Interviewer: The target is the HTH-type transcriptional repressor Bm3R1 from Oxalobacteraceae, with this sequence: MVDTILDAMSRVLVERGYAKTNTNLVAESAGISVGSLYQYFPNKDALIFALRERHVTRMLALFEDVAAHIDGAGSLQSDFEALIDALVAAHLVEPELNRILEEEFPAYNLPVSTEIRQRFFDAIRGVLEKHRGTLTTPDLDVATFVIQRMLKALINAVVLTGPGGLSPGSVRPEILPAVIGYLTAPRKDSQA

The starting design is a 63-residue minibinder: GPKRELTENVKLLVRQHYKEVLRAAPYRTPEQVERFIQLLKEYFADRVVGFEEFDEIYEEVKR

Where do they meet?

Designer: The binder lays two helices across a mostly helical site. The target offers a nonpolar patch, including L62, V66, A86, A89, L92 and V93, bordered by charged residues such as R58, E81, D85, E94 and R172. All structures and outcomes here are computed rather than measured, with each effect coming from a comparison of predicted interfaces.

Interviewer: What does L13->I do in the binder's first helix?

Designer: It scores below the start. Binder L13 rests against target V66, D85 and A86, whereas the mutant cannot be placed reliably. Isoleucine keeps the nonpolar character but branches closer to the backbone; the contacts do not reveal why that matters here.

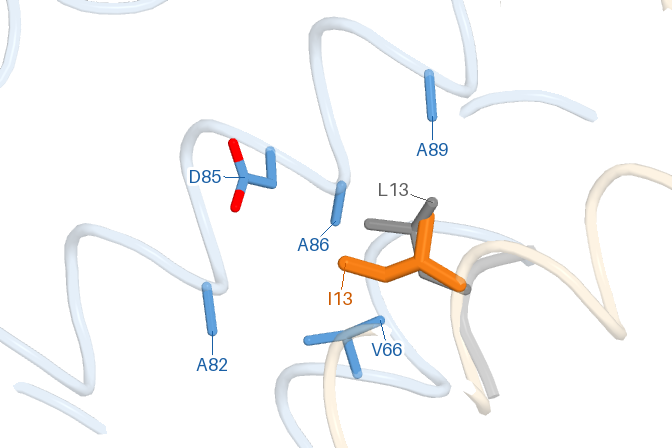
L13->I is shown near target V66, D85 and A86, with the old side chain gray, the new one orange and target residues blue. These views use one predicted model apiece and draw its polar contacts as dashes; the description keeps to bonds found in a majority of the models.

Interviewer: What about R23->W together with Y27->W?

Designer: The calculation strongly disfavors the pair. Binder R23, in the first helix, touches target R58, while binder Y27, in the following loop, lies against target D7 and R11. The mutant has no dependable pose. Tryptophan may be too bulky, though neither substitution can be blamed alone.

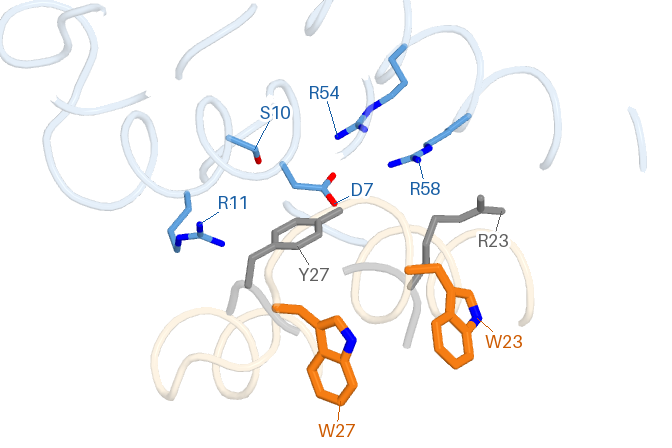
R23->W and Y27->W are overlaid on the earlier pose, near target D7, R11 and R58.

Interviewer: And E20->D, in the first helix?

Designer: The modelled interaction gets much weaker. Binder E20 reaches target L62 and V93, and with aspartate the binder's placement becomes uncertain. Since the charge is unchanged, glutamate's extra carbon probably supplies useful reach toward that nonpolar surface.

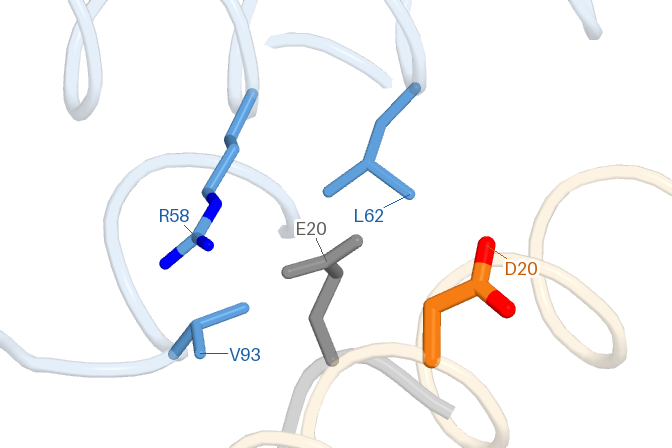
E20->D is overlaid on the earlier pose, beside target R58, L62 and V93.

Interviewer: How does R28->M fare, in the loop between the helices?

Designer: It scores far below the start. Binder R28 hydrogen-bonds to target S10, touches V14 and forms a salt bridge with E94. Methionine is long but cannot replace those polar interactions, which may explain why no convincing complex emerges.

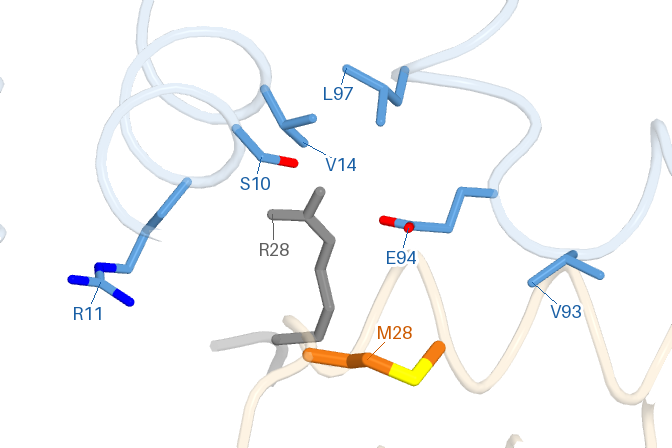
R28->M is overlaid on the earlier pose, among target S10, V14 and E94.

Interviewer: What happens with L39->N, in the second helix?

Designer: The modelled interaction gets much stronger, making this the best design so far. Binder L39 leans on target P95, whereas N39 meets target L92. Elsewhere, binder R4 gains a salt bridge to target E81, and binder E20 loses touch with target L62. A smaller, polar side chain may let the helices settle differently, although these shifts do not clearly explain so large a gain. N39 is carried forward.

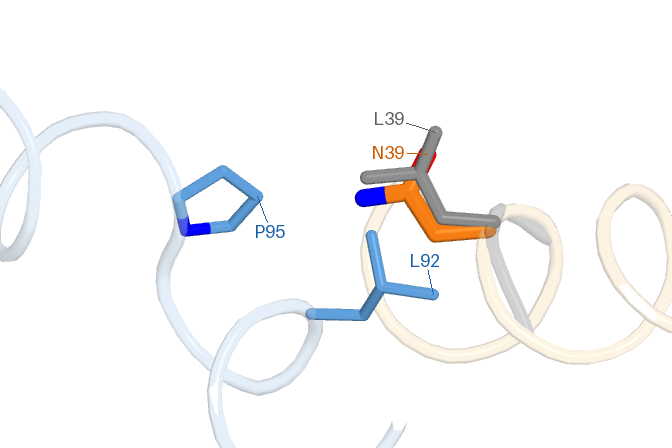
L39->N is shown with target L92 and P95.

Interviewer: On that background, what about the loop substitutions R28->T and R47->I?

Designer: Together they are expected to hurt badly. Binder R28 pairs with target E94, and binder R47 now pairs with target E81 and D85. Neither replacement is charged, and the mutant's position is unresolved. Losing salt bridges at both ends of the site is a plausible cause.

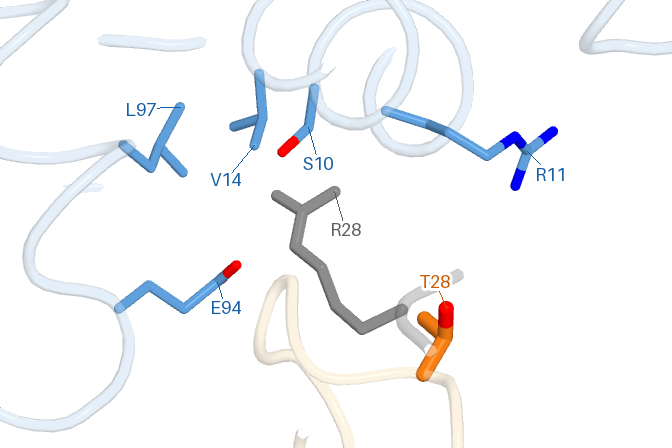
R28->T is overlaid on the earlier pose, near target S10, V14 and E94.

Interviewer: And Q16->R with Y43->W, one in each helix?

Designer: That mutant scores far below the best design so far. Binder Q16 touches target L62 and D65. Binder Y43 hydrogen-bonds to target D85 and R172 while lying against V88 and L92. Tryptophan is larger and lacks tyrosine's hydroxyl, and arginine adds charge, but their effects cannot be separated and the new contacts are uncertain.

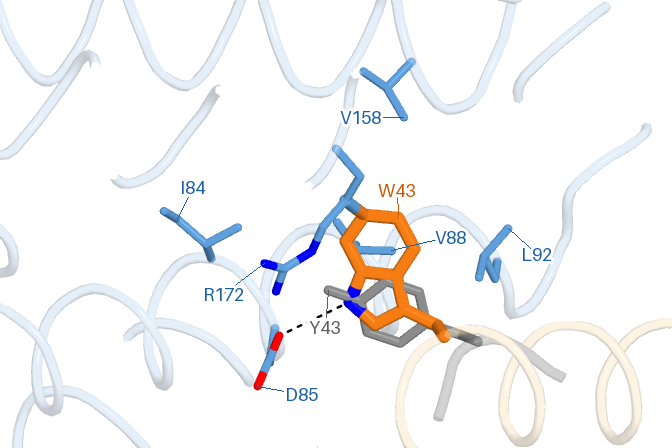
Y43->W is shown among target D85, V88, L92 and R172.

Interviewer: What does Y43->M do alone?

Designer: It is heavily disfavored by the calculation, with no trustworthy placement. Methionine could offer nonpolar surface to target V88 and L92, but cannot reproduce the hydrogen bonds to D85 and R172. This spot seems to suit a ring tipped with a hydroxyl.

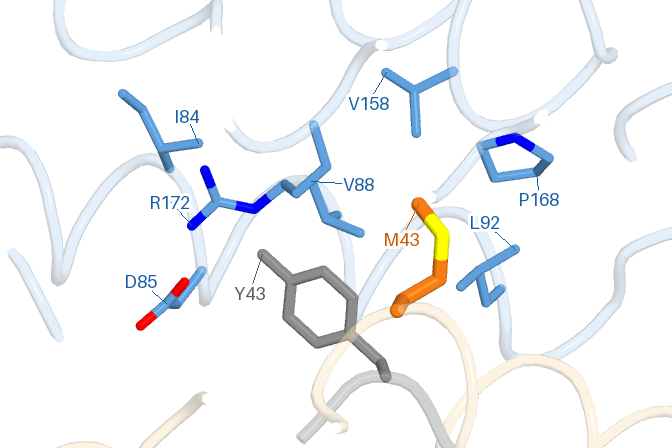
Y43->M appears beside target D85, V88, L92 and R172.

Interviewer: How about R47->N, just past the second helix?

Designer: The modelled interaction weakens sharply. Binder R47 sits near the like charge of target R172, but also bridges to target E81 and D85. Short, neutral asparagine gives up both repulsion and attraction, and the pose becomes unclear. The attraction apparently matters more.

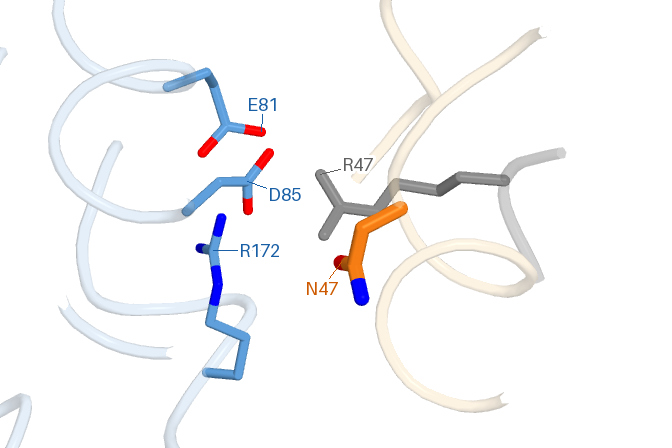
R47->N is shown with target E81, D85 and R172.

Interviewer: What comes of A24->K, late in the first helix?

Designer: It is expected to hurt a great deal. Binder A24 fits against target E94. Lysine might seem a natural partner for that glutamate, yet no reliable arrangement results. There may be room for only a small side chain.

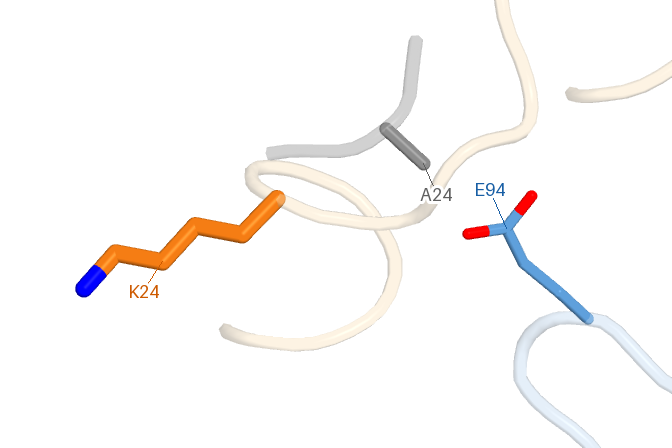
A24->K is overlaid on the earlier pose, next to target E94.

Interviewer: And R4->E combined with R23->K?

Designer: The calculation strongly disfavors them. Binder R4, in the opening loop, forms a salt bridge with target E81, which glutamate would tend to repel. Lysine keeps binder position 23 positive but changes the shape facing target R58. The mutant's contacts are unresolved, and either substitution could be responsible.

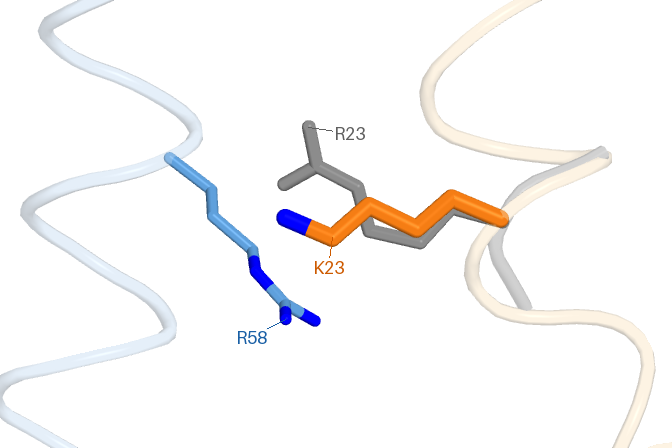
R23->K is overlaid on the earlier pose, opposite target R58.

Interviewer: What about R23->Q by itself?

Designer: It scores far below the best design so far. Glutamine should relieve the repulsion between binder R23 and target R58, yet the complex is no longer well defined. Arginines can stack their flat ends despite their charge, so that contact may be worth more than it appears.

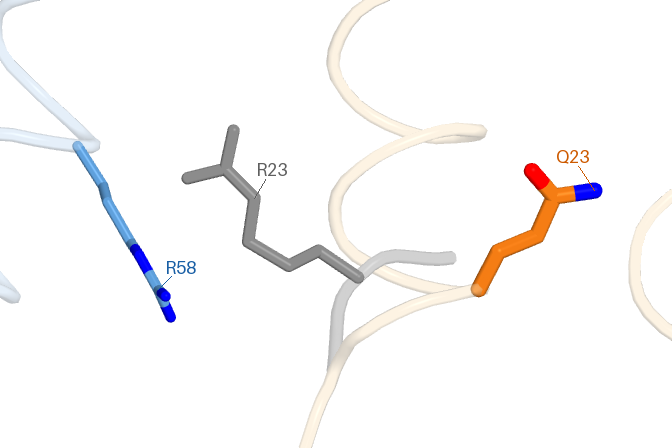
R23->Q is shown beside target R58.

Interviewer: How does F36->M fare, in the second helix?

Designer: The modelled interaction becomes much weaker. Binder F36 covers target V93, E94 and P95, while methionine reaches only E94. Binder H17 gains contacts with target L62 and A90, including a hydrogen bond to the A90 backbone. However, binder Q16, V21 and Y27 part from target L62, V93 and R11, respectively. The flexible side chain seems to give up coverage without adding a local interaction in return.

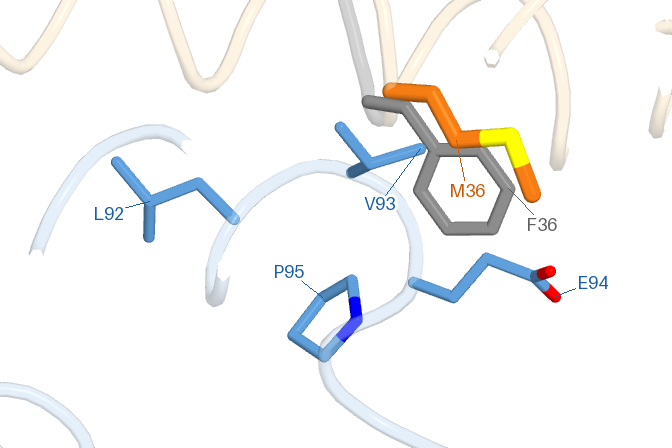
F36->M is shown against target L92, V93, E94 and P95.

Interviewer: What does L13->Y do?

Designer: It is strongly disfavored by the calculation. In the best design so far, binder L13 touches target D85; with tyrosine, the binder has no settled position. A large ring may be hard to fit between the target helices.

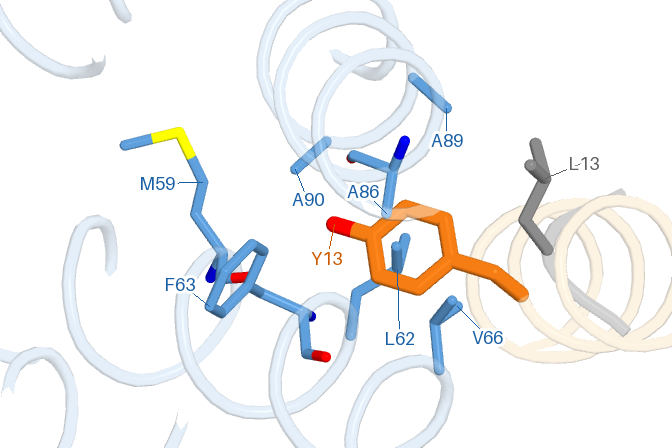
L13->Y is overlaid on the earlier pose, near target L62, V66, A86 and A89.

Interviewer: And L13->Q with Y43->H?

Designer: The pair is expected to hurt severely, and the new contacts cannot be read reliably. Glutamine puts a polar group where leucine rested against target D85. Histidine keeps a ring but probably lacks tyrosine's reach to target D85 and R172. Both could contribute.

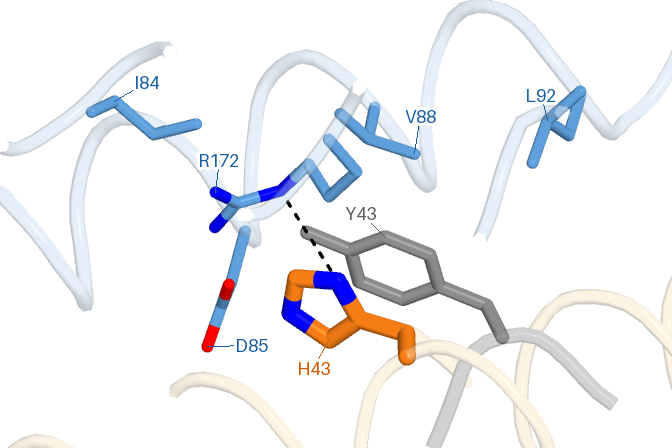
Y43->H appears among target D85, V88, L92 and R172.

Interviewer: What happens with L13->I now that the binder carries N39?

Designer: It scores above the best design so far and is kept. Where leucine touches target D85, isoleucine also meets V66 and A86, although binder R4 loses its salt bridge to target E81. The same substitution is disfavored in the starting design, where leucine already has those contacts. Isoleucine may therefore restore packing that shifts with N39, so its value depends on the surrounding sequence.

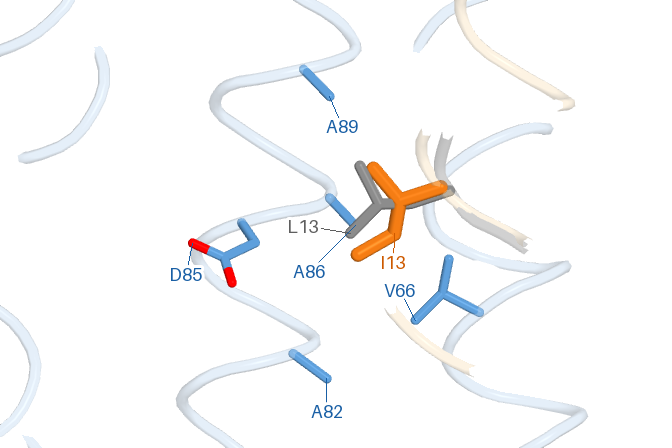
L13->I is shown with target V66, A82, D85 and A86.

Interviewer: What about Q16->L together with F36->S?

Designer: The calculation favors the pair, and both are kept. Binder L16 touches target L62 as glutamine does, but with a nonpolar side chain. Binder S36 trades the ring's packing for hydrogen bonds to the backbone of target L92 and V93, which methionine does not make.

Binder Y27 also gains contact with target S10 and E94, and binder R28 hydrogen-bonds to the backbone of target V93. Binder R4 loses its contact with target E81 and its salt bridge to D85, but escapes the like charge of R172. Neither substitution appears alone, so the credit cannot be divided.

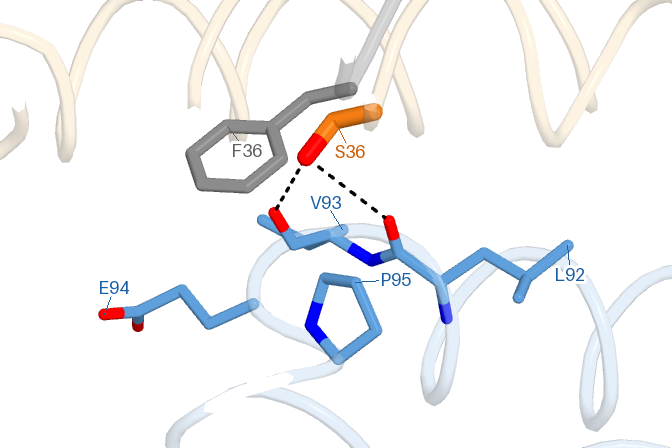
F36->S is shown beside target L92, V93, E94 and P95.

Interviewer: Which design comes out best overall?

Designer: The one carrying L13->I, Q16->L, F36->S and L39->N. It scores far above the start, and its interface is predicted with confidence. Its sequence is: GPKRELTENVKLIVRLHYKEVLRAAPYRTPEQVERSIQNLKEYFADRVVGFEEFDEIYEEVKR

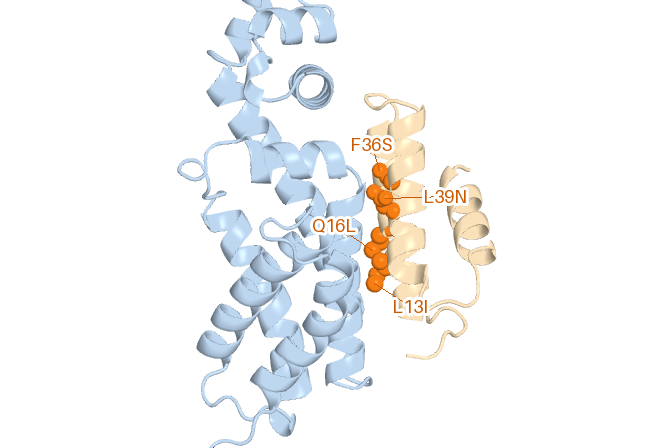
The whole complex shows the target in pale blue and the binder in pale orange, with the side chains from L13->I, Q16->L, F36->S and L39->N as orange spheres.

Interviewer: So what does this target want from a binder?

Designer: The predictions favor a nonpolar center with well-placed polar groups around it. In the first helix, medium-sized binder I13 and L16 cover target V66, A86 and L62. Binder position 20 favors glutamate's length, position 23 arginine, and position 24 a small side chain.

In the second helix, they favor binder Y43 against target D85, V88 and R172, and binder N39 beside target L92. Binder S36, bonding to the target backbone, is favored at least alongside L16. The loop arginines face acidic patches: in the best design, binder R28 touches target E94 and pairs with E96, while binder R47 pairs with target E81 and D85.

On the binder, the predictions argue against neutralizing those arginines, replacing Y43, shortening E20, putting methionine at 36, or adding bulk at 13 or 24. They also suggest judging a subtle substitution in its current context, since a change elsewhere can reverse its effect.